The target is the biotin carboxyl carrier protein of a bacterial acetyl-CoA carboxylase, and the binder is an antibody Fv, numbered sequentially along each chain.

Target: MHEIRSPIVGTFYRAPAPDADTYVQVGDRLSEGSVLCIVEAMKLMNEIESDVSGKVVKILVENATPVEYNQPLFLIEKE

Starting design: VH: QVHLVQSGAEVKEPGSSVTVSCKASGGSFSSSVVSWVRQAPGQGLEWMGGIYVSYGITTSAQRFQGRVTFTADESTTTVYMDLSSLRSDDTAVYYCARRVLIVDRDGGDVSTKRRFSWGQGTLVTVSS VL: EIVMTQSPATLSLSSGERATLSCRASRSVRRKLAWYQQKPGQAPRLLIYDASKRATGFSARFAGSGSGTEFTLTISSLQSEDSAIYYCQQTLQLLIMTFGQGTKVEIK

Co-folded model of the target and the binder:
């Protein structure tokens, strides 16, 4: 099981806009480089990409909630 | 496709303010990231700041903090850059640049694509 | 803070020669590196994204390579229309654009 972790302290968002569809859902298959979420801080926005191809097994954080540096965000089953 | 049209050239007095508009068409405006970059005559590209439209998150380069403001109007799909306390060395062409992320979900397969565009530029001349 | 440094400042070559432009990042930007072409009086045009992917409308003569901190743009057979200033830009940071100072390519 591969973990995708937050590179910064910030706020976790699952969509590119509040009224948009989420980037991913549990069960989605994605390729390396797919955007999974945004982690937002005052001067930084990070689009978090998968560094592997695989299937989203679990989303560990609720939308619009704070996350810590290096906190696990997603579990990916590698292809 | 994604297009950006900027407001026309301006001539300003020192100490005044300028607003440059950047009207977007094509792609989702709310998920846009719009950055502002200027280029003084004979100089390179200088990033000024930017805005993530939907989340309303802005940032600016340290040298412009206190003088620059970025706003967006979703109803007109327009982003604005306001620069105050103008000096002669603010004479430059001002560009907006937009990135739109497109999420493509088909039968459980997900991919993301990015589309980029630049405005045509707006010359702001600050008289000496 | 990420600093982008380009070399050389100016590259003067004859038509048909191979041009090699370098870009160095002060820390790893992985493959999040773009190259722009800018001709006098025009907005910059995206040429390469993600280090090596060529934008629509550019000839296969343009090739980008590299990852981490070291990147190269190569023009395999220089044409007169390639005379321009080329900028690299890190794309790792979403709102912050950091440009190199540019490399001017001229035809002798």
């Amino acid at each position: 099981m591969h973990e995708i972790r937050s590179p910064i302290v910030g706020t976790f968002y699952r969509a590119p806009a509040p009224d948009a569809d989420t980037y991913v859902q549990v069960g989605d298959r994605l390729s390396e480089g797919s955007v999974l979420c945004i982690v937002e801080a005052m001067k930084l926005m990070n689009e978090i990409e998968s560094d592997v191809s695989g299937k989203v097994v679990k989303i560990l954080v609720e939308n619009a909630t704070p996350v810590e540096y290096n906190q696990p965000l997603f579990l990916i089953e590698k292809e | 496709q994604v297009h950006l049209v900027q407001s026309g050239a301006e001539v300003k007095e020192p100490g005044s303010s300028v607003t440059v508009s950047c009207k977007a068409s094509g792609g989702s405006f709310s998920s846009s990231v719009v950055s502002w970059v200027r280029q003084a005559p004979g100089q390179g590209l200088e990033w000024m700041g930017g805005i993530y439209v939907s989340y309303g998150i802005t940032t600016s380069a340290q040298r412009f903090q206190g003088r620059v403001t970025f706003t967006a109007d979703e109803s007109t799909t327009t982003v604005y850059m306001d620069l105050s306390s103008l000096r002669s060395d603010d004479t430059a062409v001002y560009y907006c640049a937009r990135r739109v992320l497109i999420v493509d979900r088909d039968g459980g397969d997900v991919s993301t694509k990015r589309r980029f565009s630049w405005g045509q530029g707006t010359l702001v001349t600050v008289s000496s | 803070e990420i600093v982008m440094t380009q070399s050389p400042a100016t590259l003067s070559l004859s038509s048909g020669e191979r041009a090699t432009l370098s870009c160095r990042a002060s820390r790893s930007v992985r493959r999040k590196l773009a190259w722009y072409q800018q001709k006098p009086g025009q907005a910059p045009r995206l040429l390469i994204y993600d280090a090596s992917k060529r934008a629509t409308g550019f000839s296969a003569r343009f090739a980008g390579s590299g990852s981490g901190t070291e990147f190269t743009l190569t023009i395999s057979s220089l044409q007169s229309e390639d005379s321009a200033i080329y900028y690299c830009q890190q794309t790792l940071q979403l709102l912050i654009m950091t440009f190199g100072q540019g490399t001017k390519v001229e035809i002798k």

All structures, and all judgements of whether binding rises or falls, are computed rather than measured.

In the starting design, CDR-H2 lies against the target's Ala15–Pro18 loop and Met45. CDR-H3 runs past target Tyr23 and Val35 and pairs backbones with Arg29. VL Leu94 rests against target Met45 and Glu47, while VH Arg114 and VL Lys32 form salt bridges with target Glu47 and Glu49, respectively.

## Round 1: VH Y55I

VH Tyr55, in CDR-H2, touches target Tyr13, Pro16, Ala17, Pro18 and Met45 and hydrogen-bonds to the Ala15 backbone. In silico, the Y55I variant's affinity drops sharply. No reliable pose emerges, probably because isoleucine offers neither a broad ring nor a hydroxyl.

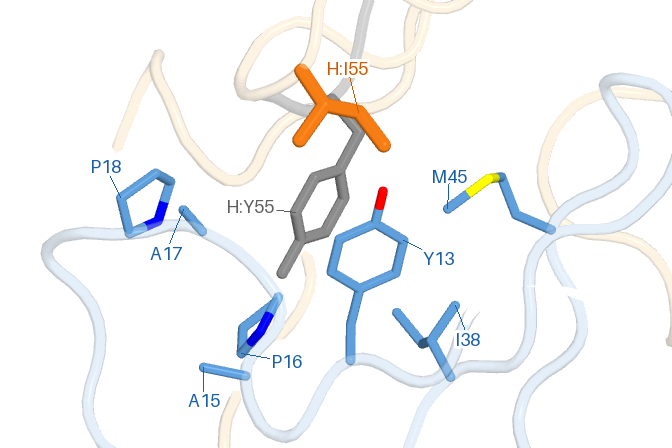
VH Y55I near target Tyr13, Ala15–Pro18 and Met45, with the old side chain gray, the new one orange and target residues blue. Here and below, any dashes link polar atoms that lie close in one sampled model; the text goes by what most predictions agree on, which may be fewer bonds.

## Round 2: VH Y55T + L101V + R105E + VL I96L

Alongside VH Tyr55, this changes CDR-H3's Leu101, which touches target Tyr23, and Arg105, which bonds to the target's Thr22 and Tyr23 backbone and pairs with Asp28. VL Ile96 grazes target Leu44. Predicted binding strength is far lower than for the working design. The pose is uncertain; losing the ring and placing an acid near Asp28 are plausible but inseparable causes.

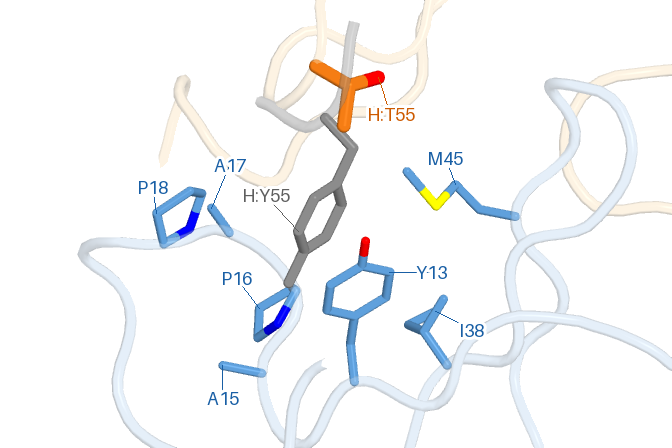
VH Y55T near target Tyr13, Ala15–Pro18 and Met45.

## Round 3: VH I57L

VH Ile57, in CDR-H2, lies against target Glu40 and Met45. I57L is predicted to weaken binding greatly. Leucine keeps these neighbors and adds target Lys43, so the contacts do not explain the loss.

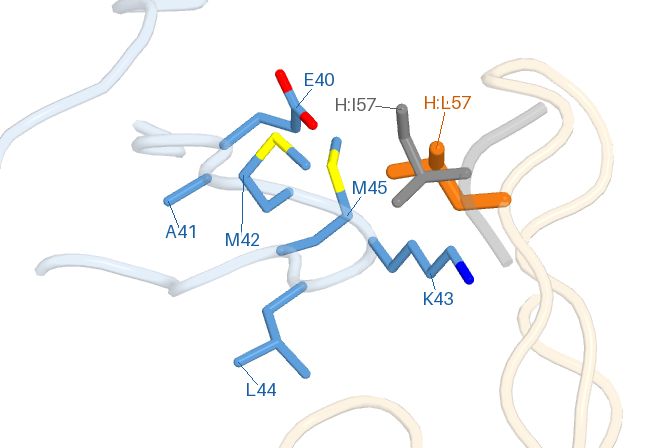
VH I57L beside target Glu40, Lys43 and Met45.

## Round 4: VH G108L

VH Gly108, in CDR-H3, makes a backbone-to-backbone hydrogen bond with target Arg29. The computed outcome of G108L is a strongly destabilized complex. The variant finds no dependable placement, suggesting that the loop needs glycine's flexibility or small size.

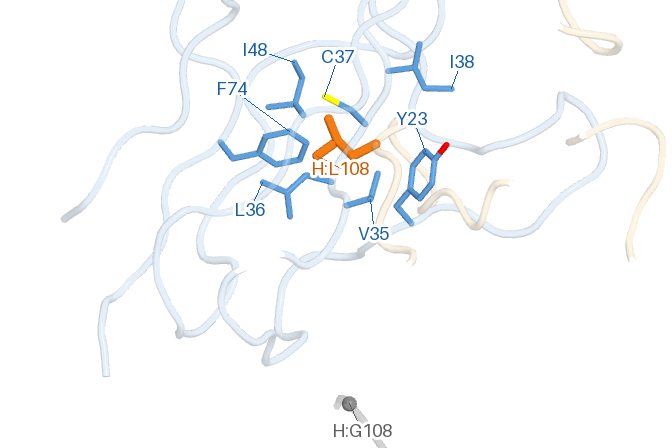
VH G108L laid onto the earlier pose, near target Tyr23, Val35 and Ile38.

## Round 5: VH T112Q

VH Thr112, in CDR-H3, rests against target Val35. Adding T112Q should make binding weaker. Glutamine finds no lasting partner, and VH Arg105, Gly108 and Val110 lose contacts with target Tyr23, Arg29 and Asp28, respectively. In this background, the loop seems to loosen.

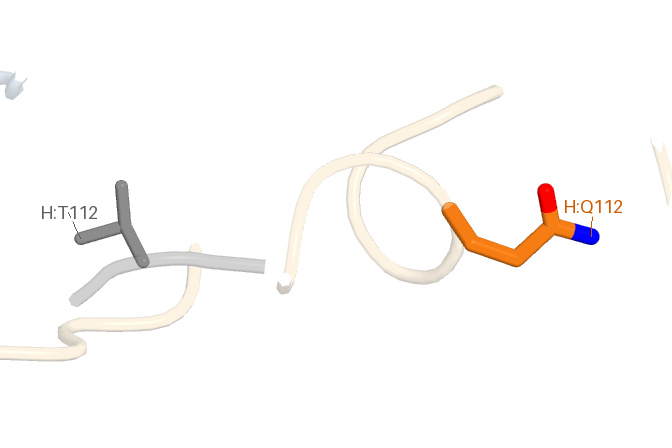
VH T112Q, with the previous binder laid onto the new pose.

## Round 6: VL L94F

VL Leu94, in CDR-L3, touches target Met45 and Glu47. In silico, affinity declines with L94F. Phenylalanine meets the same residues, leaving the cause unclear, though its rigid ring may fit less comfortably.

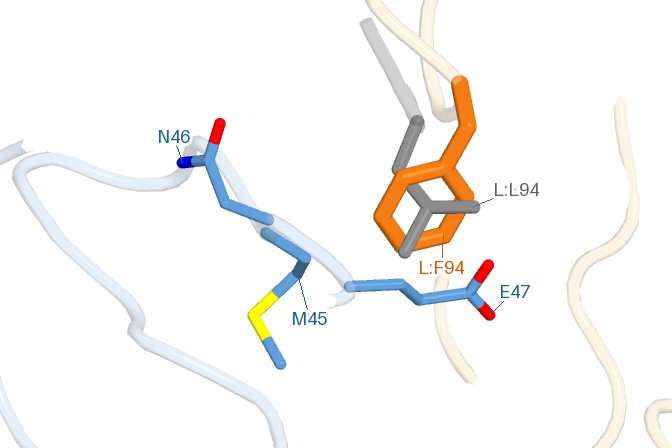
VL L94F beside target Met45, Asn46 and Glu47.

## Round 7: VH T59Q + R105M + V110Y + VL I96Y

VH Thr59 and VL Ile96 brush target Lys43 and Leu44, respectively. VH Arg105 and Val110 both meet target Asp28, and Val110 also pairs backbones with Arg29. Modelled binding strength is far lower than for the working design. No trustworthy pose remains. Losing arginine's charge or adding bulk could be responsible, but neither is isolated.

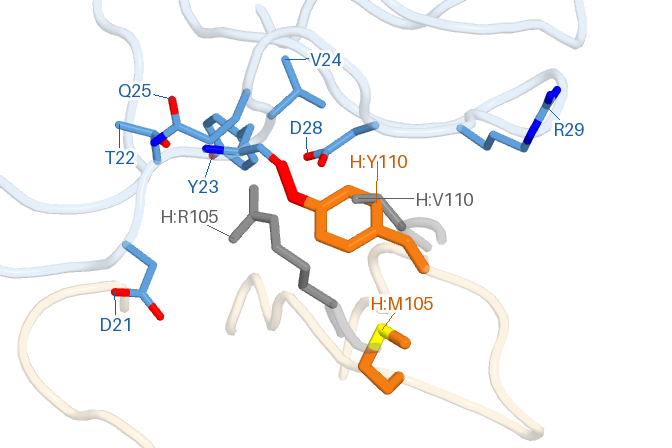
VH V110Y + R105M near target Thr22, Tyr23, Asp28 and Arg29.

## Round 8: VH I57V

This substitution shortens VH Ile57, the neighbor of target Glu40 and Met45. I57V is predicted to improve binding and becomes the working design. Valine touches Glu40, Lys43 and Met45, just as leucine does, so shape may be what matters. Valine and isoleucine both branch next to the backbone, and the smaller one may fit more easily.

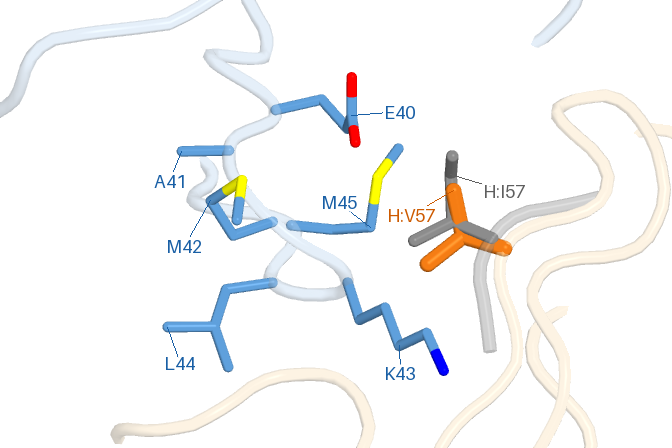
VH I57V beside target Glu40, Lys43 and Met45.

## Round 9: VH S54R + T58I + T59P + R114K

In CDR-H2, Ser54 touches target Ala17, while Thr58 and Thr59 skim Lys43. VH Arg114 pairs with target Glu47. The computed outcome is a heavily destabilized complex. Without a credible pose, crowding at position 54, backbone strain from proline and lysine's shorter reach all remain possible explanations.

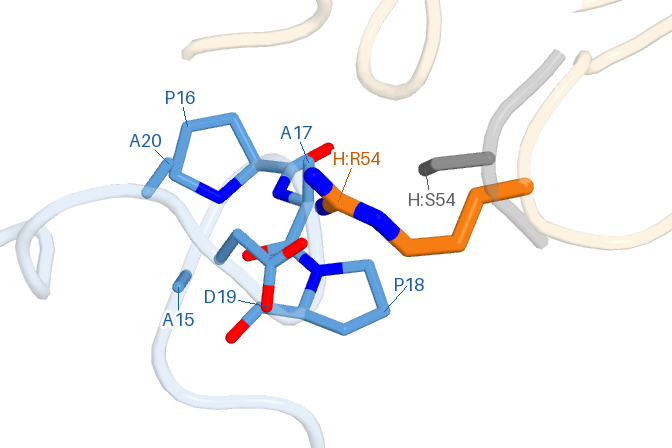
VH S54R laid onto the earlier pose, near target Ala15–Ala20.

## Round 10: VH Y52R + S54A + Y55V + VL L94M

VH Tyr52 touches target Pro16, Ile38 and Met45 and hydrogen-bonds to the Pro16 backbone. VH Ser54 and Tyr55 cover the same target loop, and VL Leu94 meets target Glu47. Adding these substitutions should make binding much weaker.

VH Arg52 keeps the hydrogen bond and Met45 contact and pairs with target Glu40, but loses Ile38. VH Ala54 still touches target Ala17, and VL Met94 meets target Met45 and Glu47. VH Val55 disengages, however, and Val57 loses target Glu40 and Met45. The new salt bridge apparently cannot offset the lost packing.

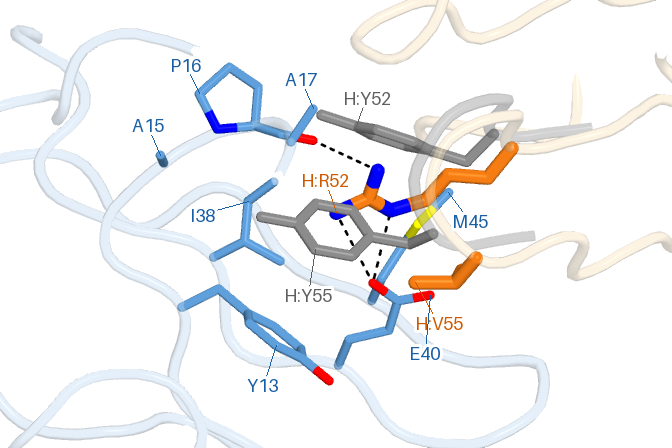
VH Y52R + Y55V near target Tyr13, Pro16, Glu40 and Met45.

## Round 11: VH T112Q

VH Thr112, still against target Val35, is now replaced in the I57V background. In silico, affinity declines relative to the working design. Glutamine again has no stable contact, and VH Val110 loses its backbone bond to target Arg29, which suggests a loosened CDR-H3.

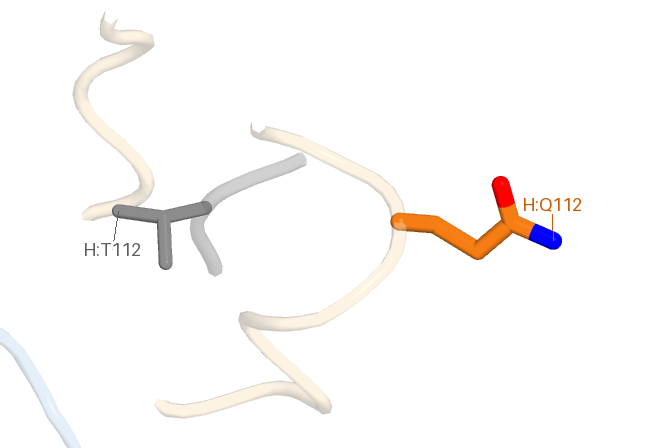
VH T112Q, with the preceding binder overlaid on the new pose.

## Round 12: VL K32Y

VL Lys32, in CDR-L1, forms a salt bridge with target Glu49. Predicted binding strength is far lower with K32Y. Tyrosine touches and hydrogen-bonds to Glu49, but a neutral group seems a poor replacement for positive charge beside this acidic strand.

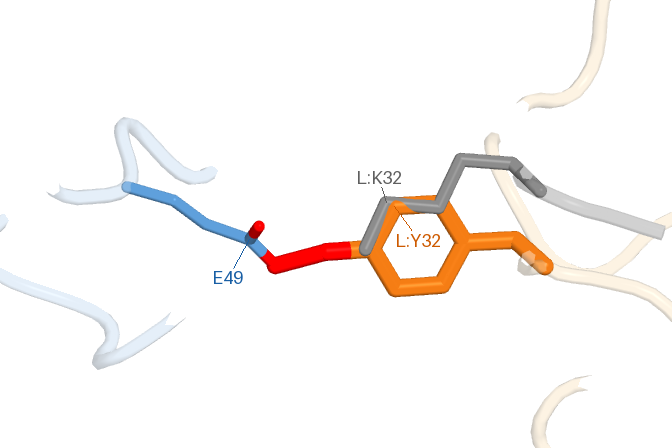
VL K32Y beside target Glu49.

## Round 13: VH S31G + T112Q + VL T91S + Q93D

VH Ser31, in CDR-H1, grazes target Pro16 and Ala17, and VH Thr112 touches Val35. VL Thr91 and Gln93, in CDR-L3, have no persistent target contact. Together, the substitutions are predicted to improve binding, and all join the working design.

VH Gln112 now lies against target Ser34 and Val35 and hydrogen-bonds to the Val35 backbone. VL Asp93 touches target Leu44 and bonds to the Met45 backbone, as VL Leu94 now also does. VH Gly31 stays peripheral, VL Ser91 stays unengaged, and VH Arg105 loses its bond to target Thr22. The new backbone bonds may explain the gain, but no substitution can be credited alone. Since T112Q by itself fares worse, its fit appears to depend on the accompanying changes.

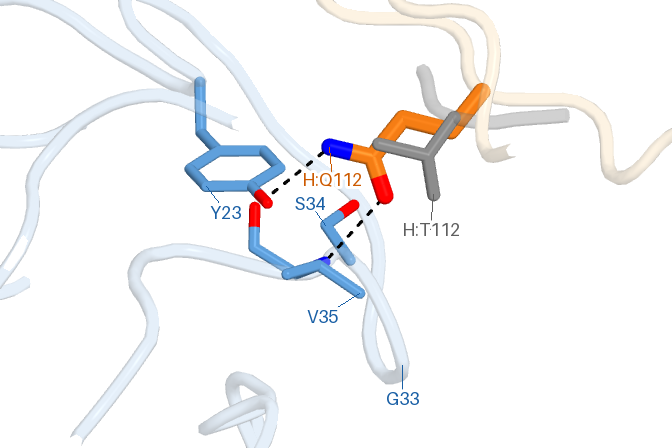
VH T112Q near target Tyr23, Gly33, Ser34 and Val35.

## Round 14: VH Y55R

VH Tyr55 still spans target Tyr13, the Ala15–Pro18 loop and Met45. The computed outcome of Y55R is a severely destabilized complex. Arginine keeps Tyr13 and the Ala15 bond but loses the rest, and VH Val57 loses target Glu40. VH Ser54 and Arg105 gain bonds to the target backbone, yet the ring's packing seems to matter more.

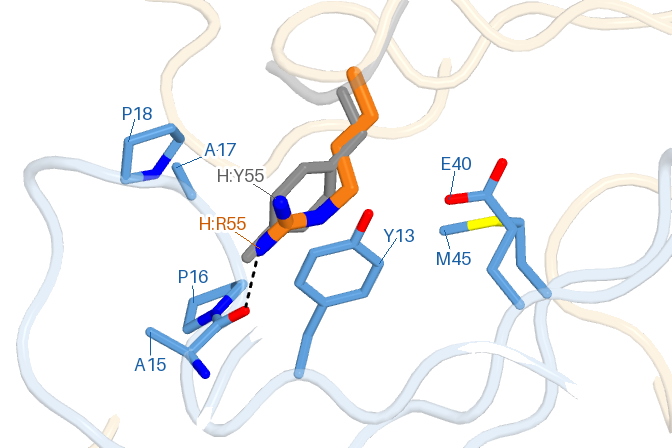
VH Y55R near target Tyr13, Ala15–Pro18 and Met45.

## Round 15: VH S54Y

VH Ser54 sits against target Ala17. Adding S54Y should make binding much weaker. The new ring touches Ala17 and Pro18, while VH Tyr55 loses target Pro16, Ala17 and Pro18. Although VH Arg105 gains contacts, the bulky residue probably displaces a more valuable neighbor.

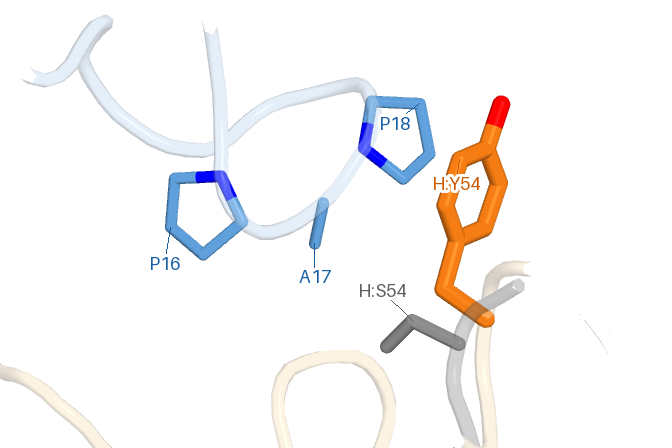
VH S54Y beside target Pro16, Ala17 and Pro18.

## Round 16: VH Y52E

VH Tyr52 contacts target Pro16, Ile38 and Met45 and bonds to the Pro16 backbone. In silico, the Y52E variant's affinity falls steeply. Glutamate only skims Pro16 and Met45 and cannot donate that hydrogen bond. New bonds from VH Ser30 to target Asp19 and from VH Arg105 to the target backbone apparently cannot compensate for a charge in this greasy patch.

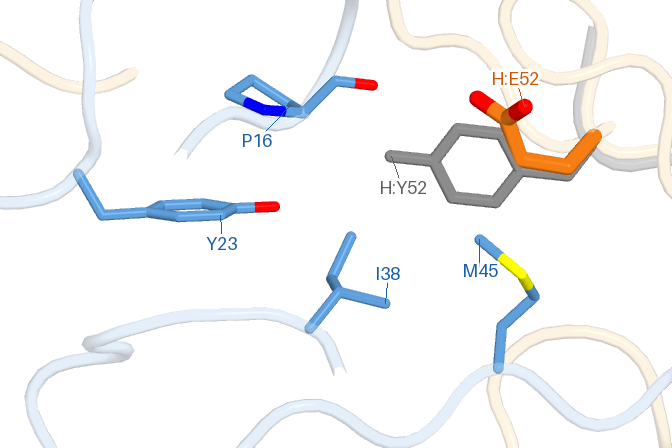
VH Y52E near target Pro16, Tyr23, Ile38 and Met45.

## What the predictions favor

The best design comes from round 13 and carries VH S31G + I57V + T112Q and VL T91S + Q93D. It has a confidently modelled interface and is predicted to bind far better than the start.

Final design: VH: QVHLVQSGAEVKEPGSSVTVSCKASGGSFSGSVVSWVRQAPGQGLEWMGGIYVSYGVTTSAQRFQGRVTFTADESTTTVYMDLSSLRSDDTAVYYCARRVLIVDRDGGDVSQKRRFSWGQGTLVTVSS VL: EIVMTQSPATLSLSSGERATLSCRASRSVRRKLAWYQQKPGQAPRLLIYDASKRATGFSARFAGSGSGTEFTLTISSLQSEDSAIYYCQQSLDLLIMTFGQGTKVEIK

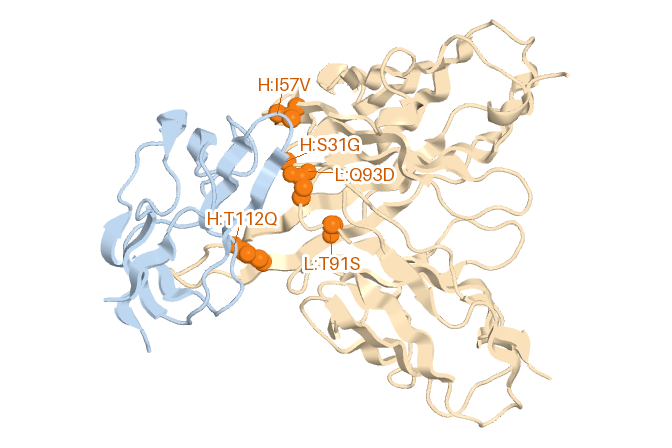
The final complex, with the target pale blue, the binder pale orange and side chains that differ from the start as orange spheres.

The predictions favor tyrosines at VH 52 and 55, combining ring packing around target Pro16 and Met45 with hydrogen bonds to the loop's backbone. Beside them, VH 54 appears to need a small residue, and VH 57 prefers valine to isoleucine or leucine.

In CDR-H3, Gly108 and Val110 pair with the target's Arg29 backbone, while Leu101 and Val103 cover target Tyr23. Positive side chains suit the target's acids: VL Lys32 at Glu49 and, although never tested alone, VH Arg105 at Asp28 and Arg114 at Glu47 and Glu49. VH Gln112 and VL Asp93 reach the target backbone at Val35 and Met45, but are supported only as part of their combination.

The models argue against replacing either tyrosine, enlarging VH 54 or 108, removing the charge at VL 32, or exchanging VL Leu94 for phenylalanine.